The target is the response regulator MprA from Calidithermus.

Target sequence: MALILVVDDEASIRSFLRRTLSLYGHEVMVGETGLQAVEITAERCPDLMILDYNLPGLDGLEVLEAVARRCPSHKVLMLTGREDHEVEDRAVALGVGAFVQKPIDLNRLIALVDALLESP

Starting binder: MSELEMLLRILIRAFNAYQRAKAGPGEKSDDPKKASEELAEFFDFMFDILESLIEEERRRRRQQ

Folding the sequences together gives this model.
Amino acid sequence: MALILVVDDEASIRSFLRRTLSLYGHEVMVGETGLQAVEITAERCPDLMILDYNLPGLDGLEVLEAVARRCPSHKVLMLTGREDHEVEDRAVALGVGAFVQKPIDLNRLIALVDALLESP
Amino acid sequence: MSELEMLLRILIRAFNAYQRAKAGPGEKSDDPKKASEELAEFFDFMFDILESLIEEERRRRRQQ
């Protein structure tokens, strides 16, 4: 059982990920915006953050940088669009452990979540 | 337990298909935000059913 934060501005993604990950035994928090992600992590550090790059307000890299300072041990899985290599390189430098390119394949996402939570 | 796992996999396939359809060519929603909210409500309903079936199965096993 892990504490997972899902940050995405799309309601169907937030709802489906919350319900699915909860069935797998995790506690799940959700945020719609980058600012909500920062506010939530100010109160509780997740074990894993599933973070959309394309967020209203603060983008995913800005959120990642802010959260990494407060929660240095958390793992990150980033949801990406068709970003270029430079965005992914910056995200890796900030501690992202895995990427899932949209459109989301939930089977791949769940496998990566399991791998990240099992890694030291 | 296998039937409940299969139902979850069917929901996952539906979600994946929606994500691909939204990203690909073809007919798109007139209001993507509203479409996403309506789909979230549908998924919540389906998960409510699935969770009820899981809880019923757990209750049966405790009574055996």
């Amino acid at each position: 059982m892990a504490l997972i934060l899902v940050v995405d501005d799309e309601a169907s993604i937030r709802s489906f990920l919350r319900r699915t990950l909860s069935l797998y035994g995790h506690e799940v928090m959700v945020g719609e915006t980058g600012l909500q992600a920062v506010e939530i992590t100010a109160e509780r550090c997740p074990d894993l953050m599933i973070l959309d790059y394309n967020l209203p307000g603060l983008d995913g890299l800005e959120v990642l940088e802010a959260v990494a300072r407060r929660c240095p041990s958390h793992k990150v899985l980033m949801l990406t669009g068709r970003e270029d290599h430079e965005v992914e390189d910056r995200a890796v430098a900030l501690g992202v452990g895995a990427f899932v390119q949209k459109p989301i394949d939930l089977n791949r996402l769940i496998a990566l979540v399991d791998a990240l939570l099992e890694s030291p | 337990m296998s039937e409940l796992e299969m139902l979850l996999r069917i929901l996952i396939r539906a979600f994946n298909a929606y994500q691909r359809a939204k990203a690909g060519p073809g007919e798109k929603s007139d209001d993507p935000k509203k479409a996403s909210e309506e789909l979230a409500e549908f998924f919540d309903f389906m998960f409510d059913i699935l969770e009820s079936l899981i809880e019923e199965e757990r209750r049966r096993r405790r009574q055996q």

All structures and outcomes here are computed, and no statement about binding has been tested by experiment.

The first variant combines F15Y, L39E and F43M. In the starting binder, which serves as the reference, F15 rests against target I13, F16, I104 and L106, L39 against target S12, and F43 against target F16. The calculation strongly disfavors the variant and finds no reliable placement for it. Adding a hydroxyl and a charge while removing an aromatic ring may spoil a largely nonpolar contact, though the three effects cannot be separated.

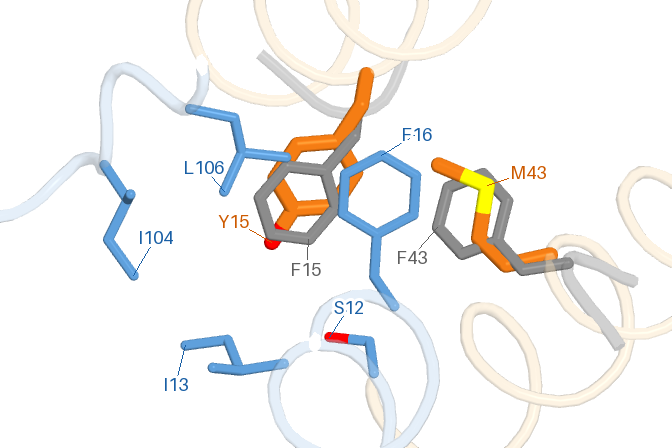
F15Y and F43M near target S12, I13, F16, I104 and L106, with old side chains gray, new ones orange and target residues blue. Only one of the repeated predictions is pictured each time, with dashes for its possible hydrogen bonds; the discussion ignores those that don't recur across predictions.

R20Y replaces a first-helix arginine that lies against target P103. It is predicted to impair binding. The tyrosine only grazes the proline, and although binder Q19 gains contact with target I104, binder L8, L11 and F15 each lose a nonpolar partner. The ring may shift how the whole helix sits.

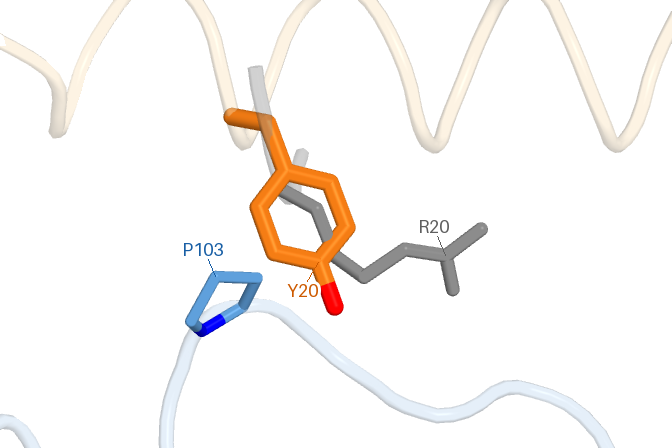
R20Y beside target P103.

K22A, A23L and D44E are made together. Binder K22 forms a salt bridge with target E10, A23 touches target P103, and D44 hydrogen-bonds to target S15 and pairs with target R19. The calculation favors this variant, which becomes the reference. The bridge to E10 is gone, but the new leucine covers target K102 as well as P103, and E44 reaches both target R18 and R19. Binder Q19 also gains a hydrogen bond to the backbone of target I104. Wider coverage of the target loop and the extra charge pair are both plausible sources of the gain.

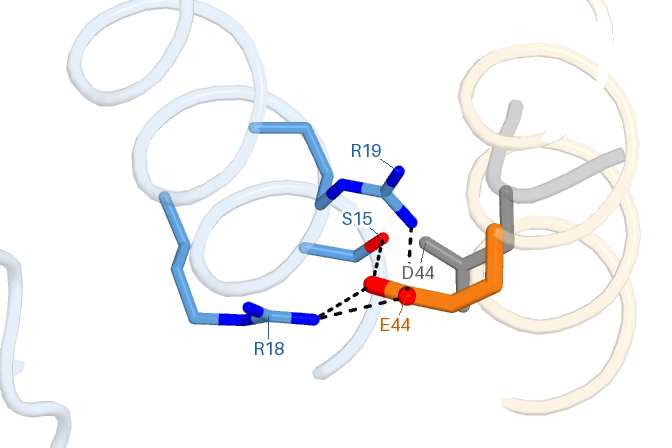
D44E with target S15, R18 and R19.

E3P changes a residue near the binder's N terminus that has no lasting contact with the target. Predicted binding is essentially unchanged, and the reference stays. The proline makes no contact either, and a helix usually tolerates one in its first turn.

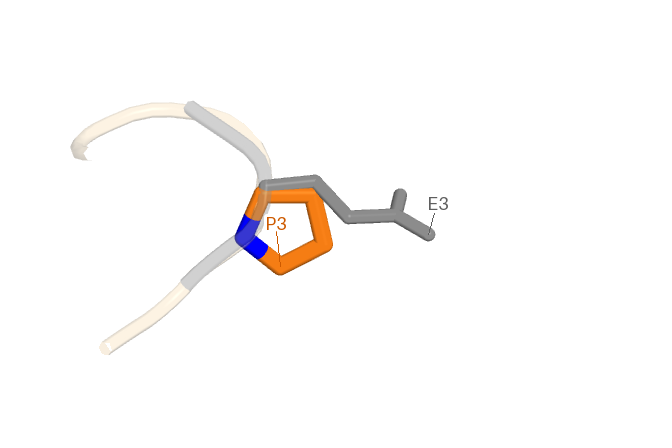
E3P, with no target residue close enough to draw.

The next variant carries Q19E, S36T and L39A. Binder Q19 lies on target P103 and I104 and bonds to the I104 backbone. S36 hydrogen-bonds to target A11 and S12, and L39 touches that same serine. Binding is predicted to be severely impaired, with no dependable pose. Glutamate lacks the amide hydrogen-bond donor of glutamine, threonine adds a branch at a close polar contact, and alanine removes packing. Any of these could contribute.

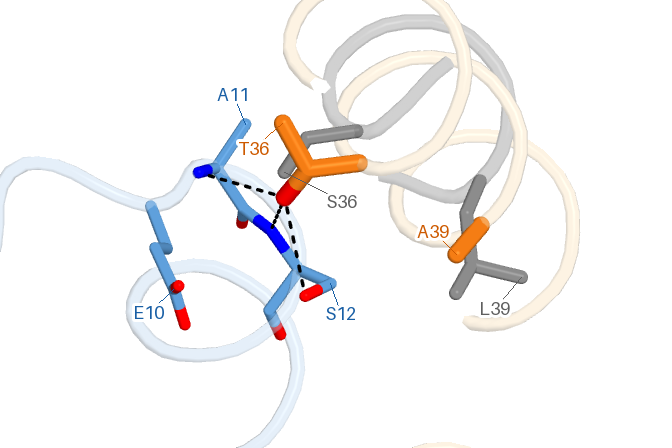
S36T and L39A near target E10, A11 and S12.

L8F, S36D and E51D come next. Binder L8 has no steady partner in the reference, S36 bonds to target A11 and S12, and E51 pairs with target R19 while touching target L23. The calculation shows no clear preference, so none is kept. F8 reaches target T20 and L23. D36 preserves the hydrogen bonds but comes close to the like charge of target E10, and D51 keeps its salt bridge but loses L23. Gains and losses may cancel.

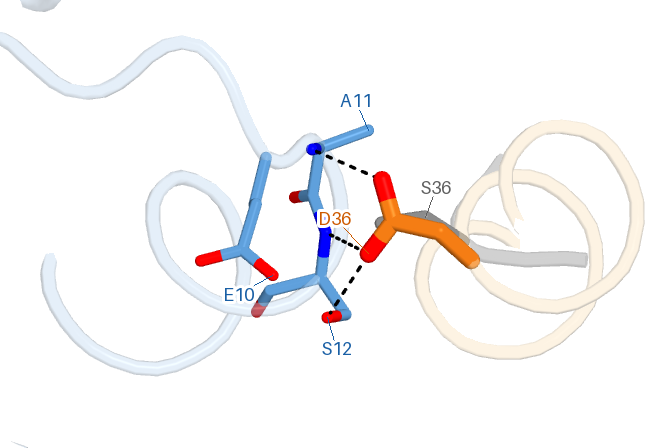
S36D with target E10, A11 and S12.

L8F is then made alone, again replacing a leucine with no steady contact. It is predicted to improve binding and joins the reference. The phenylalanine lies against target T20, suggesting that the larger side chain spans a gap that leucine leaves open. It also suggests that S36D, E51D or the pair offset this benefit in the preceding variant.

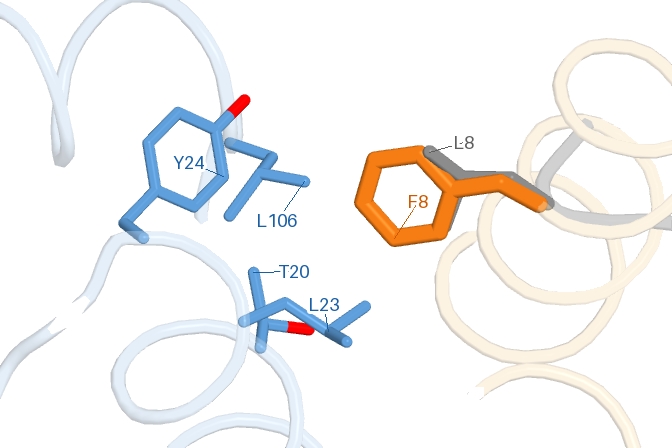
L8F near target T20, L23, Y24 and L106.

I10P, I12V and L23A all fall in the binder's first helix. I10 has no regular target contact, I12 touches target L106, and L23 covers target K102 and P103. The combination is disfavored by the calculation. V12 still reaches L106, as F8 now does, but A23 makes only a glancing contact with P103. The reduced loop coverage may matter, as may a proline that interrupts the hydrogen bonding in mid-helix.

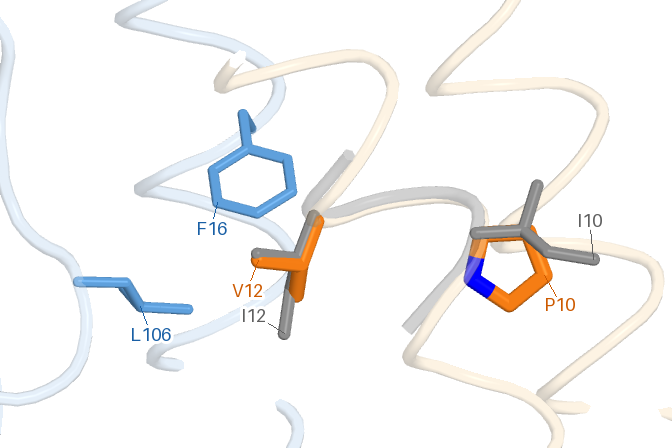
I12V and I10P, with target F16 and L106.

Another variant joins L11T, Q19M and E51D. Binder L11 lightly touches target F16, Q19 bonds to the target I104 backbone, and E51 meets target R19 and L23. A large loss of binding is predicted, and the complex has no well-defined arrangement. Methionine cannot replace the amide's hydrogen bond, threonine is a poorer helix former than leucine, and aspartate has less reach than glutamate. These costs may add up.

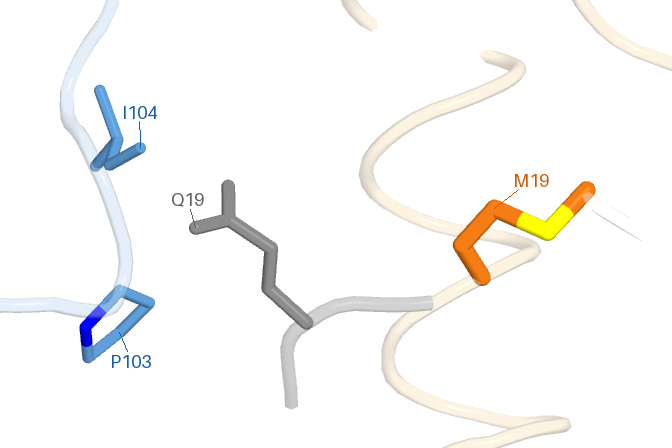
Q19M laid onto the reference pose, beside target P103 and I104.

F43E, F47L and E51K alter one face of the binder's second helix. F43 contacts target S12 and F16, F47 spans target F16, R19, T20 and L23, and E51 pairs with R19. The calculation weighs heavily against this variant and cannot place it reliably. The likely reasons are the loss of both rings around target F16, an acid at a nonpolar site and a positive charge facing an arginine, in unknown proportions.

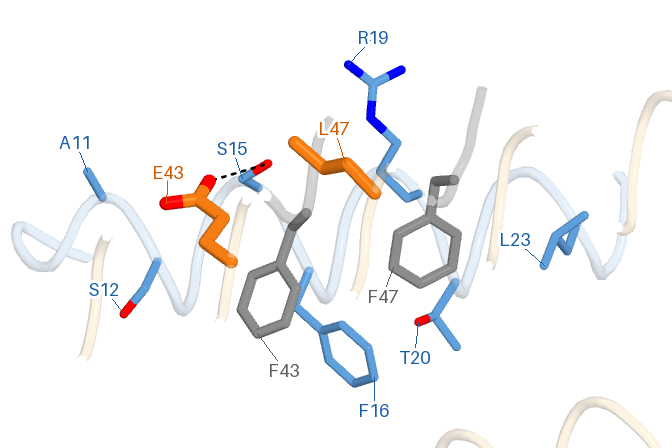
F43E and F47L near target A11, S12, S15, F16, R19, T20 and L23.

L23F, L39F and A40I each enlarge a binder side chain. L23 sits on target K102 and P103, L39 on target S12, and A40 on target A11, with a backbone hydrogen bond to target S15. Together they are predicted to impair binding greatly, and no convincing pose emerges. Crowding is a reasonable inference, since extra bulk at sites already in contact can hold the two surfaces apart.

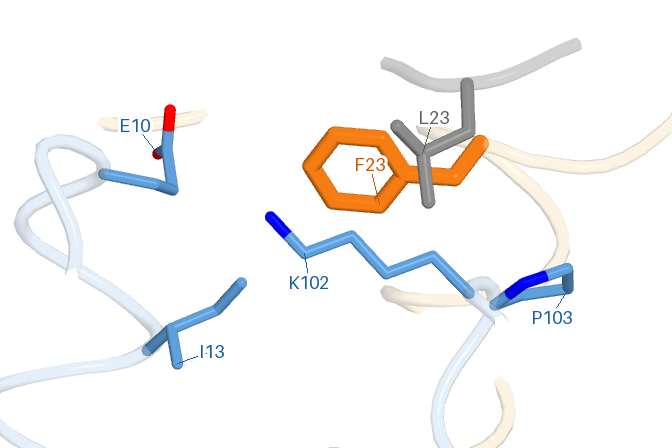
L23F near target E10, I13, K102 and P103.

L4S, S36D and E41R follow. Of the original residues, only binder S36 engages the target, through hydrogen bonds to A11 and S12. This variant is favored by the calculation, and all three mutations enter the reference. D36 keeps those bonds and also lies against target E10 and A11, binder E44 adds packing against target S15, and S4 and R41 make no steady contact. A carboxylate suits the exposed backbone NH groups at the start of a target helix. However, S36D was also part of a variant with no net gain, and its own contribution is not isolated.

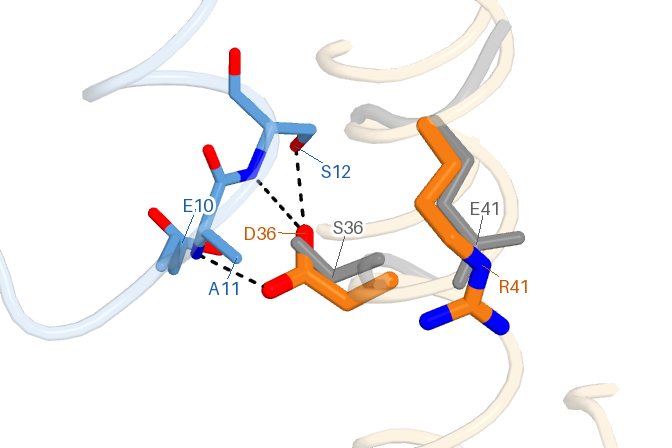
S36D and E41R, with target E10, A11 and S12.

A40G removes the binder methyl group that touches target A11. Predicted binding holds about level, and the mutation is not adopted. The backbone bond to target S15 survives, while the A11 contact disappears and binder D36 lies close to the like-charged target E10. The methyl group appears to contribute little.

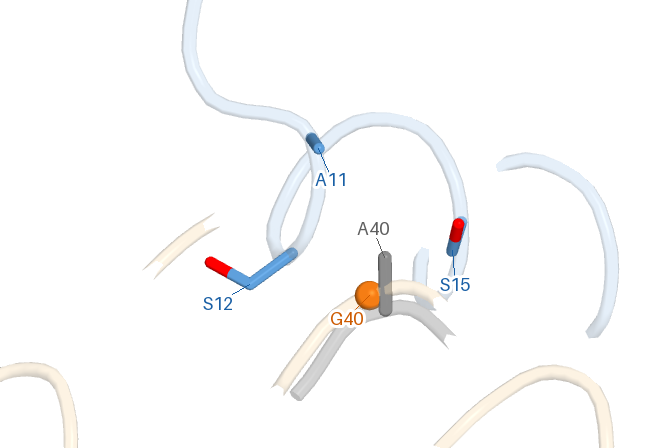
A40G beside target A11, S12 and S15.

A40G is next combined with A21S and R58K, at two binder positions that lack steady target contacts. The calculation neither favors nor disfavors the set, and the reference stands. G40 again retains its bond to target S15, and the other two stay clear of the interface, which probably explains their lack of effect.

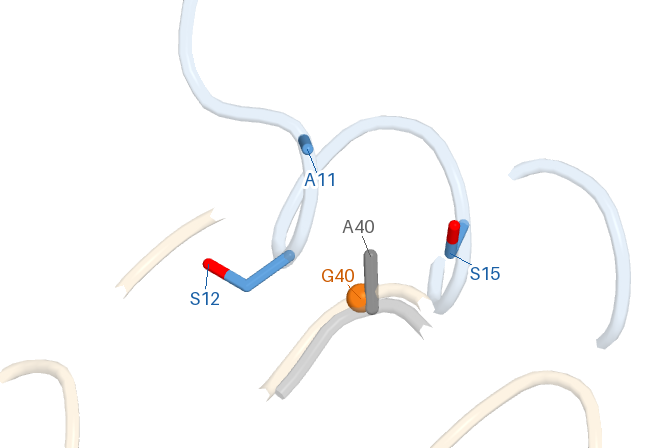
A40G in this variant, with target A11, S12 and S15.

F47K replaces the binder ring that now lies across target F16, R19 and L23. On its own, it is predicted to impair binding drastically, leaving no trustworthy pose. Lysine would remove a broad nonpolar surface and put a positive charge beside R19. This single mutation marks position 47 as a key site, though it does not distinguish lost packing from repulsion.

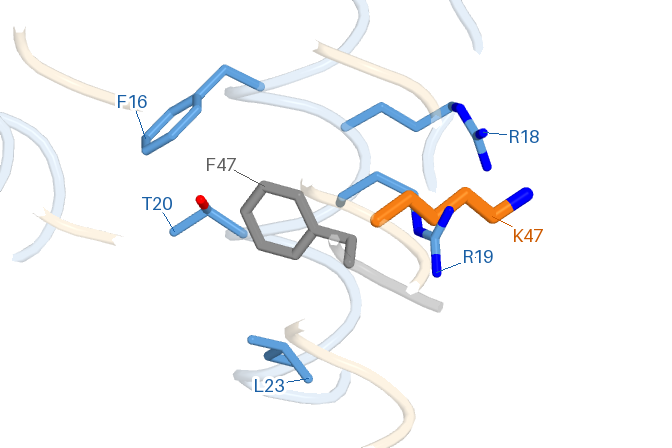
F47K laid onto the reference pose, near target F16, R18, R19, T20 and L23.

E27P, E38R and A40G form another set. Binder E27, in the loop, and E38, in the second helix, have no stable target partners, while A40 touches target A11. Little change in binding is predicted, and the set is left behind. P27 and R38 find no partners either, and G40 keeps its bond to target S15. Even a charge reversal seems tolerable away from the contact surface.

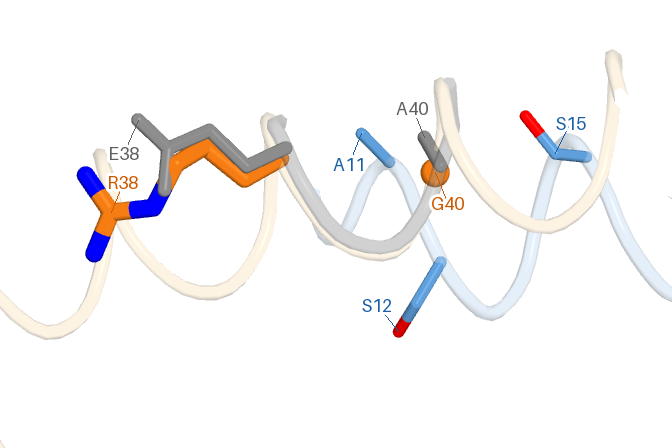
A40G and E38R, with target A11, S12 and S15.

Y18I replaces a binder tyrosine that only brushes target E10 and S12. The calculation is indifferent, so the tyrosine remains. Isoleucine makes no steady contact, implying that this peripheral ring adds little.

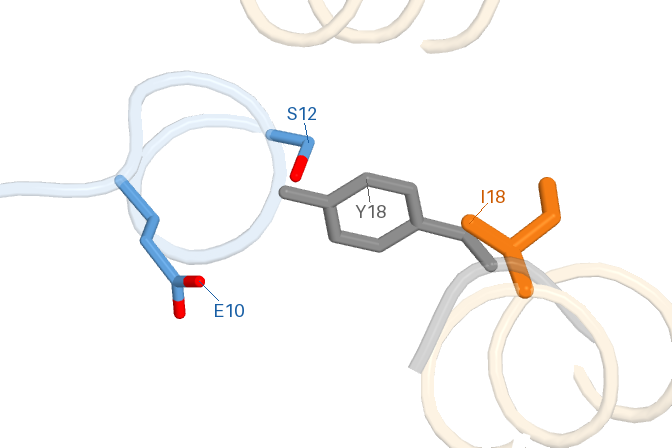
Y18I near target E10 and S12.

E44D shortens the binder acid that bonds to target S15 and pairs with target R18 and R19. Predicted binding is much the same, and E44 is retained. Aspartate loses some packing but keeps the hydrogen bonds and both salt bridges. The carboxylate thus seems to matter more than chain length, which hints that D44E was not the main source of the earlier gain.

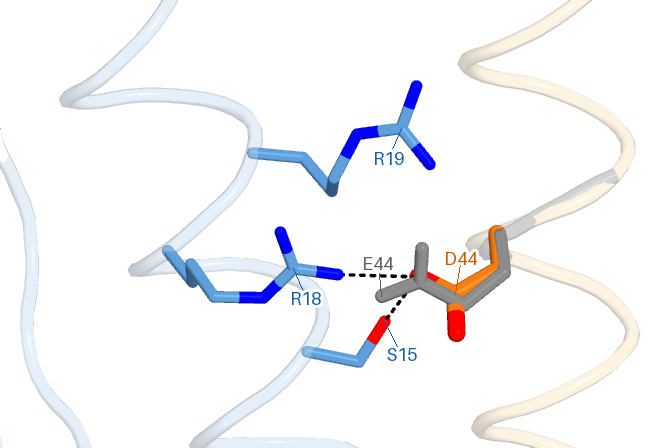
E44D with target S15, R18 and R19.

Q19M alone replaces the binder glutamine that lies on target P103 and I104 and bonds to the I104 backbone. The calculation disfavors it, and the reference is unchanged. Methionine keeps both packing contacts and adds target I13, but loses the hydrogen bond. The extra nonpolar contact apparently does not compensate, a reading consistent with the poor predictions for both earlier variants that removed this amide.

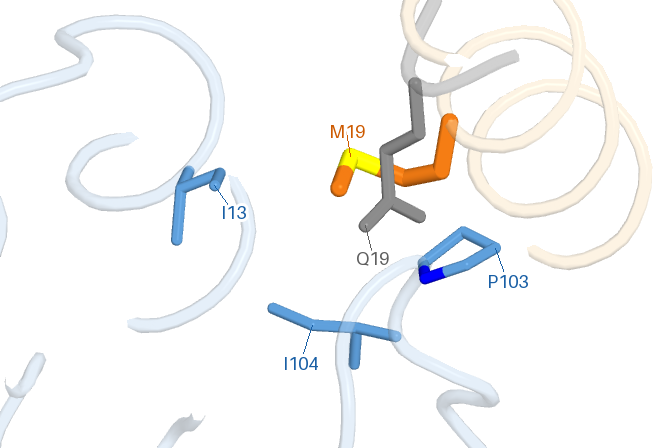
Q19M with target I13, P103 and I104.

The best design overall carries L4S, L8F, K22A, A23L, S36D, E41R and D44E. It has a confidently modelled interface and is predicted to bind far better than the starting binder.

Final binder: MSESEMLFRILIRAFNAYQRAALGPGEKSDDPKKADEELARFFEFMFDILESLIEEERRRRRQQ

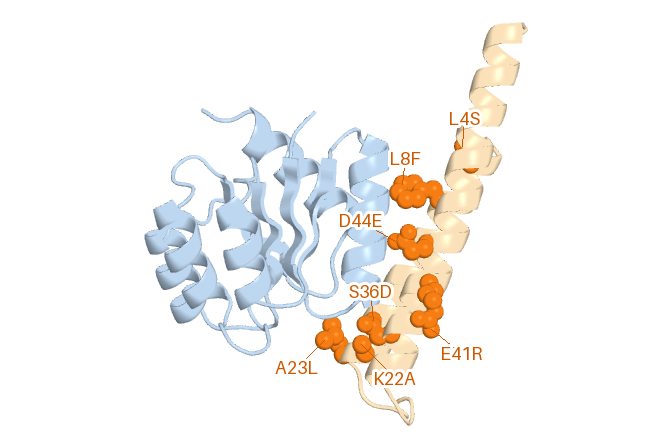
The final complex, with the target pale blue, the binder pale orange and side chains that differ from the start as orange spheres.

The predictions favor a binder that surrounds target F16 and its nonpolar neighbors with aromatic rings at positions 15, 43 and 47, supported by L11 and I12. The evidence is clearest for F47, as the other two rings were changed only in combinations. A further phenylalanine at position 8 usefully extends this surface to target T20. Along the target loop from K102 to I104, the favored arrangement is a hydrogen-bonding glutamine at binder position 19 and a leucine at 23, with arginine preferred to tyrosine at 20.

On the polar side, the favored designs meet target R18 and R19 with acids at binder positions 44, 48 and 51, and either aspartate or glutamate serves at 44. They place serine or aspartate at 36 to bond with target A11 and S12, leucine at 39 and a small residue at 40. The predictions argue against charge in the aromatic cluster and loss of the amide at 19. Less certainly, they also argue against positive charge facing target R19, added bulk at 23, 39 and 40, and proline in the middle of a binder helix.